# Reading a Nanobody Interface on an Archaeal Winged Helix-Turn-Helix Regulator

The binder covers a mostly helical face of the target, edged by short loops. Its middle is greasy, rich in methionine, alanine and leucine. To one side lies a group of acidic residues, and an arginine stands among the greasy ones. A good binder has to satisfy all three features.

The target is a winged helix-turn-helix transcriptional regulator from Archaea, a family that typically binds DNA. The binder is a nanobody, numbered sequentially along the chain shown, not by an antibody scheme.

Target sequence: MATSYKPDETLLLRYLGASPTLRIIDFFLDNPLSDYSKNEIARNLAMSRVTFFKYWKELEKSGALKVTRQIGRATMYQLDRKNEVVKQTIRLDMALARKTMAKAVEEYQKPVAMNPKGR

Starting nanobody: QVQLVESGGGLVQPGGSLRLSCVASGFSIIYRPINWFRQAPGKEREFVAGVFPVDGETYYADSVKGRFTVSRDDAKNTVYLQMNSLKPEDTGVYYCKRGYFDGSGSLWGQGTQVTVSS

This is the structural model for those sequences.
């Protein structure tokens, strides 16, 4: 990892890969009630400006982002939770959660206890 | 700065009750799972209970089913563990954890001690 990304990977990133697009979506899933400028998001993700803006443009085209307000020169954004692609992404994340947690519970009931291992 | 902080632990007699709280800061729990684990002295951490985000479905280790209830309050960014009919074997440090798997960099709270003894 070449950047200061948060250490705990979510299921979306773990199962589908940590593409710049999914990292941006995942950031908003951590912060669904707040809005952010592009600069704030790029900084939080420790993503290069070139990479961030390239993939941000693709997200904008998909309709996944909505503008919430303008503050000076900064445009503030949220994930558009009414957008169908966003809805299905959240549903996928929840489906992964159910399957993964059922598996983790099953693993706990074996002789080997669950603990903070490096996995 | 992200963190989880547990509270509500204490000393209680067998058959008693306690309510634990896990407050998240630096991120929203709305789309994130928060799970409860516990660790008795000299033993490995074990899963206790969890609640899925969004639909709120709960799941429990067999040893606590029917006695413990997990819940979430998204507005307070908090997950709770109501522990009833406590037994001495429930004694341990209770942790909340964000995420579905153990892994390096997993977000854990500092823990709260629960002691069940006469």
């Amino acid at each position: 990892m070449a950047t200061s990304y948060k250490p705990d990977e979510t299921l979306l990133l773990r199962y589908l890969g940590a593409s710049p697009t999914l990292r941006i979506i995942d950031f908003f899933l951590d912060n669904p009630l707040s809005d952010y400028s592009k600069n704030e998001i790029a900084r939080n993700l420790a993503m290069s400006r070139v990479t961030f803006f390239k993939y941000w443009k693709e997200l904008e085209k998909s309709g996944a982002l909505k503008v919430t307000r303008q503050i000076g020169r900064a445009t503030m954004y949220q994930l558009d939770r009414k957008n169908e692609v966003v809805k299905q992404t959240i549903r996928l994340d929840m489906a992964l959660a159910r399957k993964t947690m059922a598996k983790a519970v099953e693993e706990y009931q074996k002789p080997v206890a669950m603990n903070p291992k490096g996995r | 700065q992200v963190q989880l902080v547990e509270s509500g632990g204490g000393l209680v007699q067998p058959g008693g009750s306690l309510r634990l709280s896990c407050v998240a800061s630096g991120f929203s729990i709305i789309y994130r799972p928060i799970n409860w684990f516990r660790q008795a002295p000299g033993k490995e951490r074990e899963f206790v209970a969890g609640v899925f985000p969004v639909d709120g479905e709960t799941y429990y280790a067999d040893s606590v089913k029917g006695r413990f209830t997990v819940s979430r309050d998204d507005a307070k960014n908090t997950v709770y563990l109501q522990m009833n009919s406590l037994k001495p074997e429930d004694t341990g440090v209770y942790y909340c954890k964000r995420g579905y798997f153990d892994g390096s960099g997993s977000l854990w709270g500092q823990g709260t001690q629960v002691t069940v003894s006469s």

Everything below, structures and outcomes alike, is computed by a prediction model, not measured, and may not reflect real binding.

In the starting model, CDR1 handles the acidic side: binder R32 forms salt bridges with the target's D26, D30 and D93, while binder Y31 packs on L29, P32, R81 and I90. CDR2 covers the greasy middle: binder F52 lies on the target's A97, R98 and M101, and binder D55 and E57 pair with the target's R98. In CDR3, binder Y100 packs on L11, A97 and T100, and binder F101 on T100. This start is the first baseline.

## F101→S

Is the F101→S design, altered in CDR3, an improvement over the baseline for binding the target?

Result: No, it's a large step backward in predicted binding, so the baseline stays as it was.

In the baseline, binder F101 packs on the target's T100. With serine there, the model no longer settles on a trustworthy placement, so no new contacts can be read. Serine is smaller and more polar than phenylalanine, but one lost contact doesn't account for so large a drop.

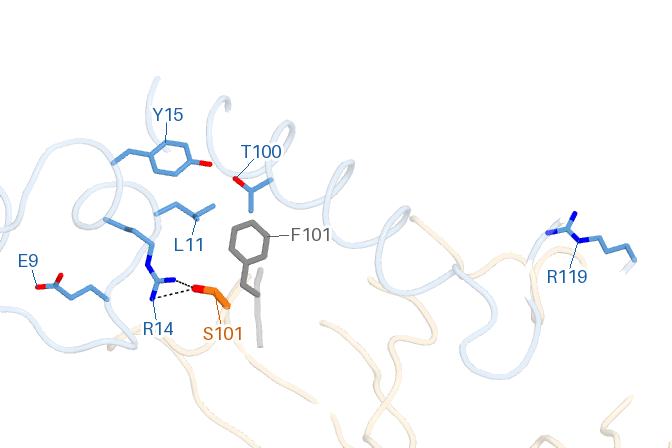
Close-up of F101→S, old side chain gray, new one orange and target residues E9, L11, R14, Y15, T100 and R119 blue. Here and below, any dashes link polar atoms that lie close in one sampled model; the discussion ignores those that don't recur across predictions.

## Y31→F with F101→L

Do Y31→F in CDR1 and F101→L in CDR3, made together, affect how the binder binds the target?

Result: They seem to: predicted binding weakens greatly, and the baseline is kept.

Binder Y31 packs on the target's L29, P32, R81 and I90 and hydrogen-bonds to R81; binder F101 packs on T100. The model can't place the changed binder reliably. Phenylalanine lacks tyrosine's hydroxyl, so the bond to R81 would probably go, but the pair was made together and neither substitution can be blamed alone.

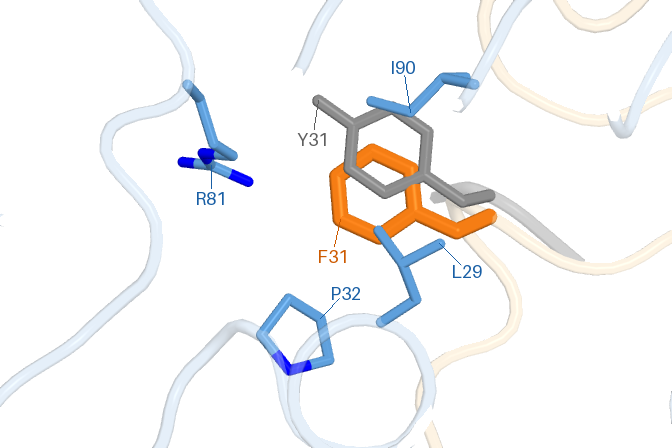
Close-up of Y31→F with target residues L29, P32, R81 and I90.

## R98→N

Would one anticipate the R98→N design, altered at the start of CDR3, to bind the target less well than the baseline?

Result: Yes, plainly weaker binding is predicted, and the baseline stands.

Binder R98 only grazes the target's D30, and N98 makes no lasting contact. The binder also shifts: Y31 loses L29, while Y100 trades T100 for T10. A likely reason is charge, since arginine is positive and suits the acidic D30, whereas asparagine is neutral.

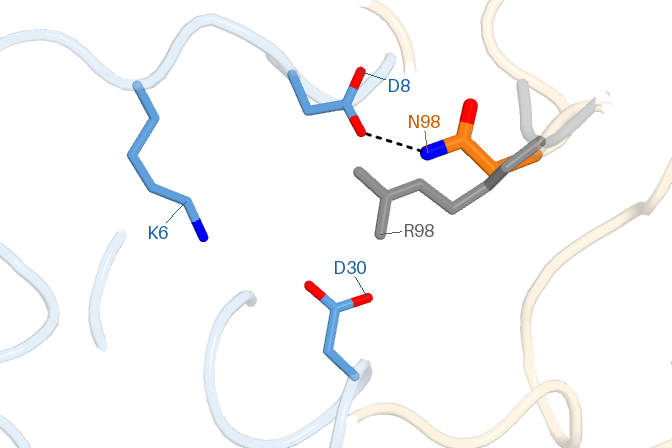
Close-up of R98→N with target residues K6, D8 and D30.

## Y100→G with D102→S

Is the design with Y100→G and D102→S, both in CDR3, an improvement over the baseline?

Result: No, it's a big step backward by prediction, and neither substitution is carried forward.

Binder Y100 packs on the target's L11, A97 and T100, while binder D102 lies loosely near P116, K117 and R119. The altered loop gets no dependable placement. Glycine has no side chain to fill tyrosine's place, which may matter here, though the loss of D102's charge could contribute as well.

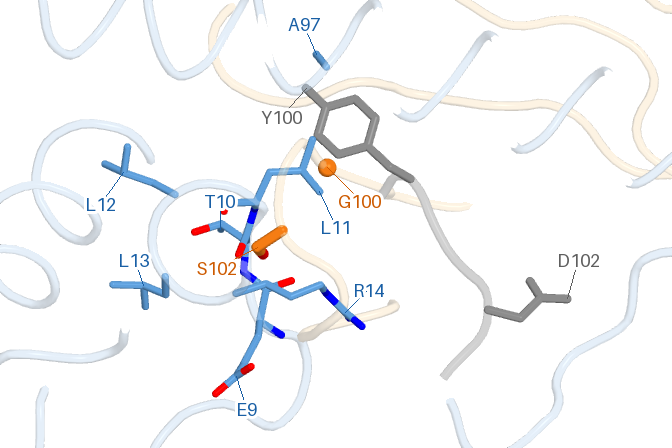
Close-up of Y100→G and D102→S, laid onto the earlier design's pose, with target residues E9, T10, L11, L12, L13, R14 and A97.

## F101→L with D102→S

Do F101→L and D102→S, neighbors in CDR3, affect how the binder binds the target?

Result: They seem to: binding is predicted to weaken greatly, so the baseline is unchanged.

Binder F101 touches the target's T100, and binder D102 sits at the fringe of P116, K117 and R119. Once both change, the model loses confidence in the pose. Serine gives up a negative charge that could suit the target's basic K117 and R119, but the two effects can't be separated.

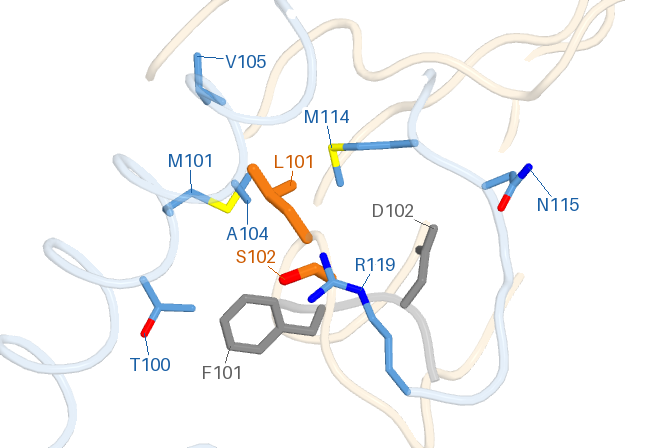
Close-up of F101→L and D102→S, laid onto the earlier design's pose, with target residues T100, M101, A104, V105, M114, N115 and R119.

## F52→R

Would one anticipate the F52→R design, altered in CDR2, to bind the target less well than the baseline?

Result: Yes, much weaker binding is predicted, and F52 stays in the baseline.

Binder F52 packs on the target's A97, R98 and M101. With arginine there, no firm pose emerges. This substitution stands alone, so the predicted loss belongs to it. Arginine probably suits the spot badly because it brings a positive charge close to the target's own positive R98.

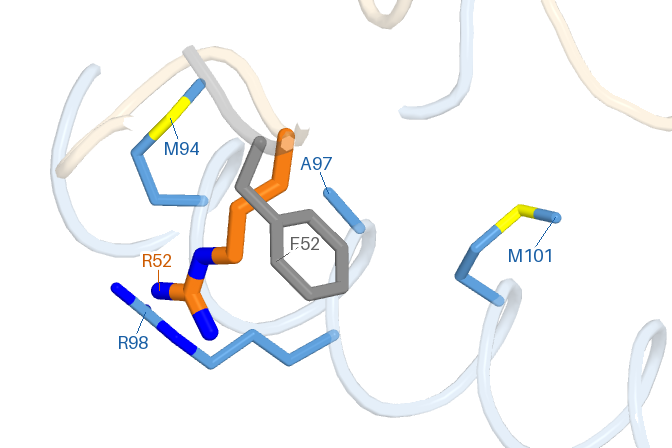
Close-up of F52→R, laid onto the earlier design's pose, with target residues M94, A97, R98 and M101.

## Y100→R with L107→I

Is the design with Y100→R and L107→I, both in CDR3, an improvement over the baseline?

Result: No, it's a severe step backward in the prediction, and the baseline remains.

Binder Y100 rests on the target's L11, A97 and T100; binder L107 has no lasting contact with the target. The new binder can't be positioned with confidence. Arginine's charge is a poor match for the greasy L11 and A97, which makes it the likelier culprit, though the pair leaves this unproven.

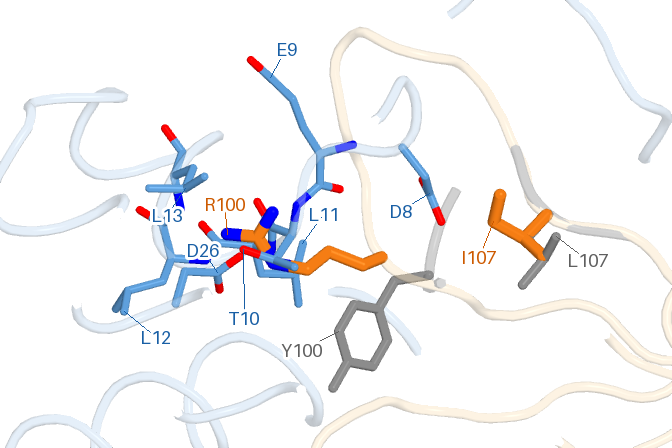
Close-up of Y100→R and L107→I, laid onto the earlier design's pose, with target residues D8, E9, T10, L11, L12, L13 and D26.

## E57→W with G103→Y

Do E57→W in CDR2 and G103→Y in CDR3 affect how the binder binds the target?

Result: They seem to: predicted binding weakens by a wide margin, and the baseline holds.

Binder E57 forms a salt bridge with the target's R98, while binder G103 just brushes G118 and R119. The model offers no pose worth trusting for the pair. Tryptophan carries no charge and can't keep the salt bridge, but the bulky tyrosine at 103 may be equally to blame.

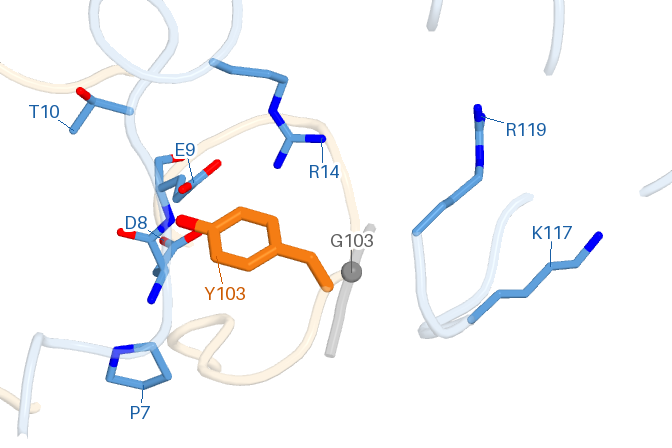
Close-up of G103→Y, laid onto the earlier design's pose, with target residues P7, D8, E9, T10, R14, K117 and R119.

## R32→Y with N35→D

Would one anticipate the design with R32→Y and N35→D, both in CDR1, to bind the target less well than the baseline?

Result: Yes, far weaker binding is predicted, and both original residues are kept.

Binder R32 makes salt bridges with the target's D26, D30 and D93, hydrogen-bonds to the backbone of D26, and packs on T10 and L29. Binder N35 packs on M101. No secure pose survives the double change. Tyrosine lacks the positive charge that answers three acidic residues, a probable cause, though N35→D isn't ruled out.

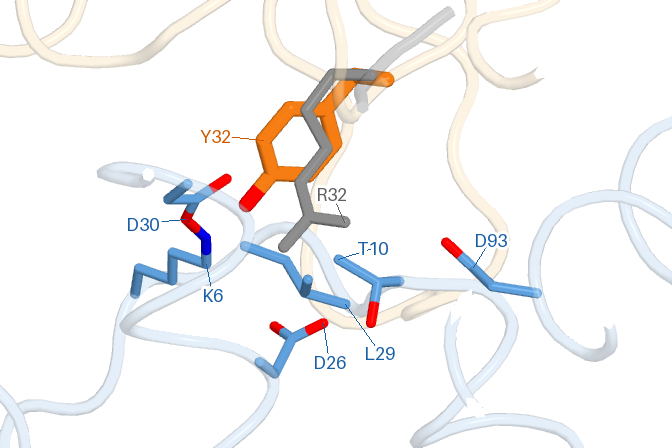
Close-up of R32→Y, laid onto the earlier design's pose, with target residues K6, T10, D26, L29, D30 and D93.

## F52→M

Is the F52→M design, altered in CDR2, an improvement over the baseline for binding the target?

Result: Yes, a plain improvement is predicted, and F52→M joins the baseline.

Binder M52 keeps the target contacts F52 had, with A97, R98 and M101, and adds M94. Nearby, binder P33 gains A97, while binder P53 gives up M94. Methionine is greasy like phenylalanine but more flexible, which may help it suit this methionine-rich patch.

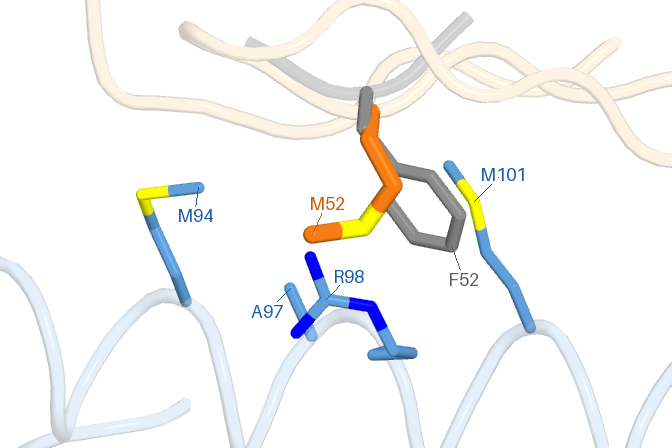
Close-up of F52→M with target residues M94, A97, R98 and M101.

## Y100→L

Does Y100→L, in CDR3, affect how the binder binds the target?

Result: It doesn't appear to: predicted binding is about the same, and the baseline keeps Y100.

In the current baseline, binder Y100 packs on the target's E9, T10 and L11 and hydrogen-bonds to the backbone of T10. Binder L100 drops these and packs on T100, M101 and A104 instead. Leucine can't make the hydrogen bond, but its greasy side chain probably compensates by resting on M101 and A104.

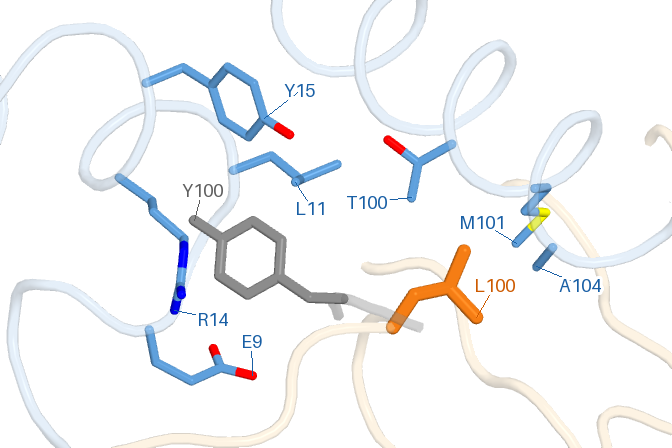
Close-up of Y100→L with target residues E9, L11, R14, Y15, T100, M101 and A104.

## V54→L with S104→G

Would one anticipate the design with V54→L in CDR2 and S104→G in CDR3 to bind the target less well than the baseline?

Result: No; plainly better binding is predicted, and both substitutions join F52→M in the baseline.

Binder residue 54 packs on the target's M94 before and after, and binder P53 regains its own contact with M94. Residue 104 only skims the target's R14 either way. Leucine is slightly larger than valine and may cover M94 better, but the gain belongs to the pair, since neither change was tried alone.

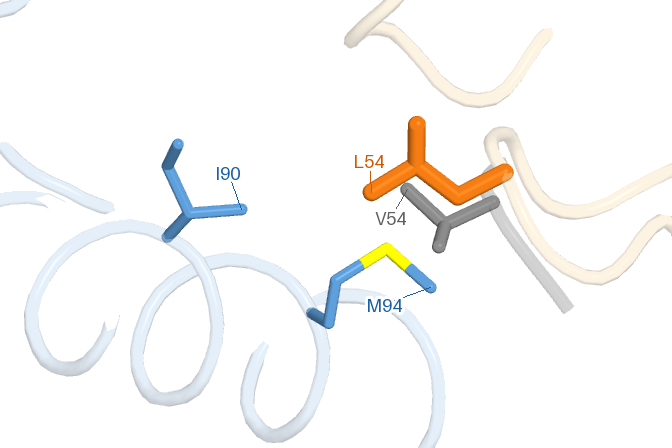
Close-up of V54→L with target residues I90 and M94.

## F101→A

Is the F101→A design, altered in CDR3, an improvement over the baseline?

Result: No, it's predicted to be on par, and the baseline keeps F101.

Binder F101 now packs on the target's Y108. Binder A101 instead packs on T100 and M101, and its backbone hydrogen-bonds to T100. In exchange, binder F37 loses Y108 and binder F47 loses V105. Alanine offers much less surface than phenylalanine, so the new contacts plausibly just offset the lost ones.

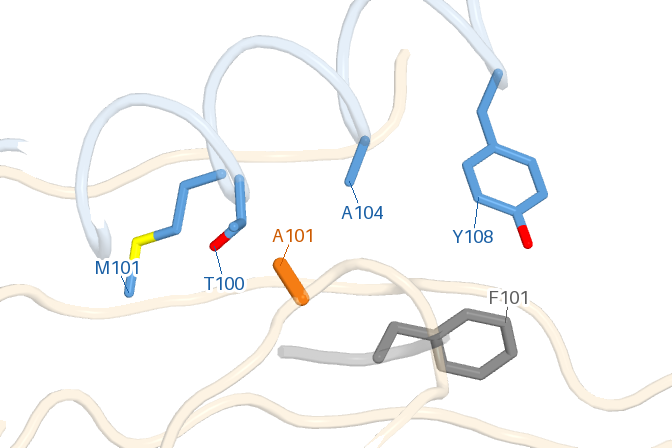
Close-up of F101→A with target residues T100, M101, A104 and Y108.

## S28→F with S106→R

Do S28→F in CDR1 and S106→R in CDR3 affect how the binder binds the target?

Result: They seem to: binding is predicted to weaken greatly, and the baseline is unchanged.

Binder S28 packs on the target's P32 and shares a backbone-to-backbone hydrogen bond with D30. Binder S106 comes only marginally near Y5 and D8. The model finds no convincing pose for the pair. Both new side chains are much larger than serine and may crowd the interface, but which one does the harm is unknown.

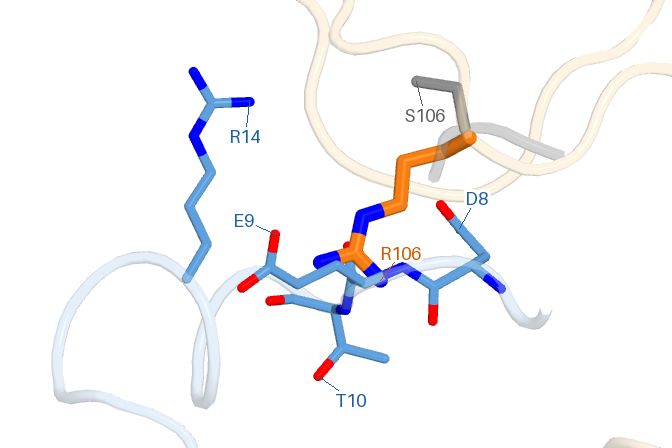
Close-up of S106→R, laid onto the earlier design's pose, with target residues D8, E9, T10 and R14.

## G99→P with F101→A

Would one anticipate the design with G99→P and F101→A, both in CDR3, to bind the target less well than the baseline?

Result: No; plainly better binding is predicted, and both substitutions enter the baseline.

Binder G99 has no lasting contact, and P99 merely grazes the target's L11 and T100. Binder residue 101 moves from Y108 to R14 and Y15, and binder Y100 gains E9. F101→A alone came out level on this same baseline, so the proline seems to tip the balance, perhaps by stiffening the loop. G99→P by itself is untested.

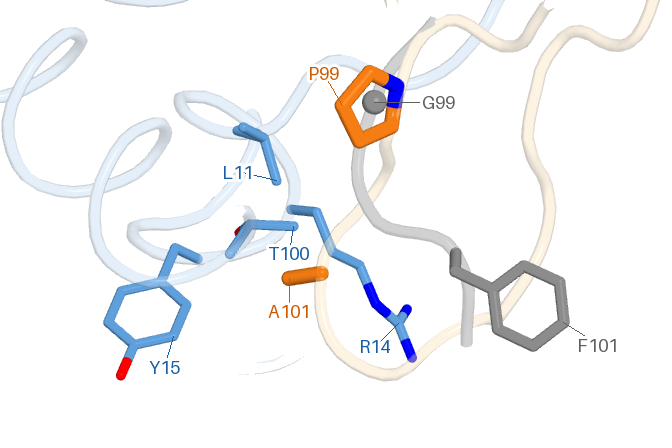
Close-up of F101→A and G99→P, the old binder laid onto the new pose, with target residues L11, R14, Y15 and T100.

## D55→N with Y100→F

Is the design with D55→N in CDR2 and Y100→F in CDR3 an improvement over the baseline?

Result: No, it's on par by prediction, and the baseline stays as it was.

Binder D55 loses its salt bridge with the target's R98, as neutral asparagine only skims R98 and M94. Binder Y100 packs on E9 and R14 and hydrogen-bonds to both; F100 packs on E9 and T10 without those bonds. Binder R32 also loses T10. The contacts alone suggest a loss, so they don't explain the level result.

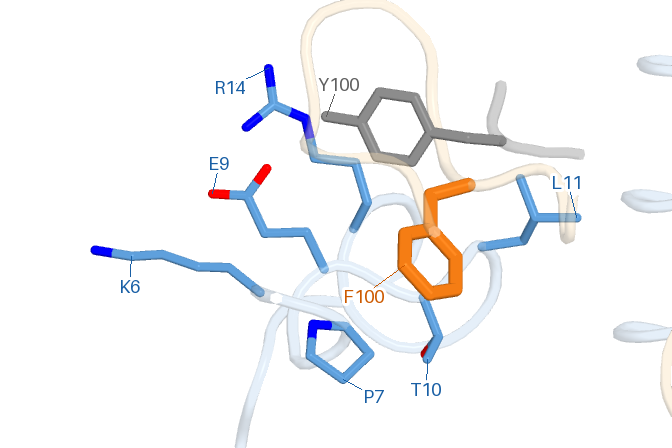
Close-up of Y100→F with target residues K6, P7, E9, T10, L11 and R14.

## The Design That Comes Out Ahead

The best design carries F52→M, V54→L, G99→P, F101→A and S104→G, and is predicted to bind far better than the start. In its model, binder R98 now forms a salt bridge with the target's D30, and binder D102 forms one with K103.

Final nanobody: QVQLVESGGGLVQPGGSLRLSCVASGFSIIYRPINWFRQAPGKEREFVAGVMPLDGETYYADSVKGRFTVSRDDAKNTVYLQMNSLKPEDTGVYYCKRPYADGGGSLWGQGTQVTVSS

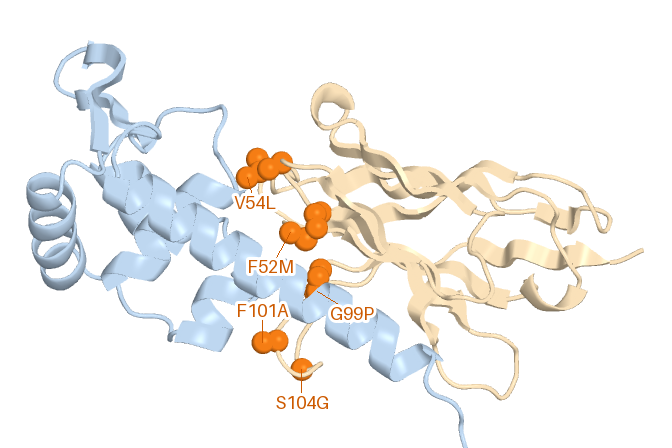
The whole final complex, target pale blue and binder pale orange, with the side chains that differ from the start as orange spheres.

## What This Target Wants from a Binder

The predictions favor positive charge facing the target's acidic D26, D30 and D93. Binder R32 sits at the center of that group, and its loss, alongside N35→D, goes with a large predicted drop. Binder R98 is the clearer case: replacing it alone weakens predicted binding.

Position 52 wants a greasy, uncharged side chain against the target's M94, A97, R98 and M101. Methionine is favored over phenylalanine, and arginine is the one to avoid. Leucine at 54 looks suitable against M94, though it was only tried with S104→G.

Around the target's R98, keeping binder D55 and E57 acidic is sensible but not proven essential: D55→N came out level alongside Y100→F, and E57→W fell sharply only in company with G103→Y.

Position 100 tolerates leucine, and apparently phenylalanine, so a sizeable greasy side chain seems to matter more than tyrosine's hydroxyl. Glycine and arginine are best avoided there, with the caution that each came with a second change.

Position 101 depends on its surroundings. Serine, and leucine in two pairs, did badly in the starting design, yet alanine held level in a later one and was part of a gain beside P99. At the edges, the predictions advise caution with S28→F, S106→R and D102→S, all tested only in combination.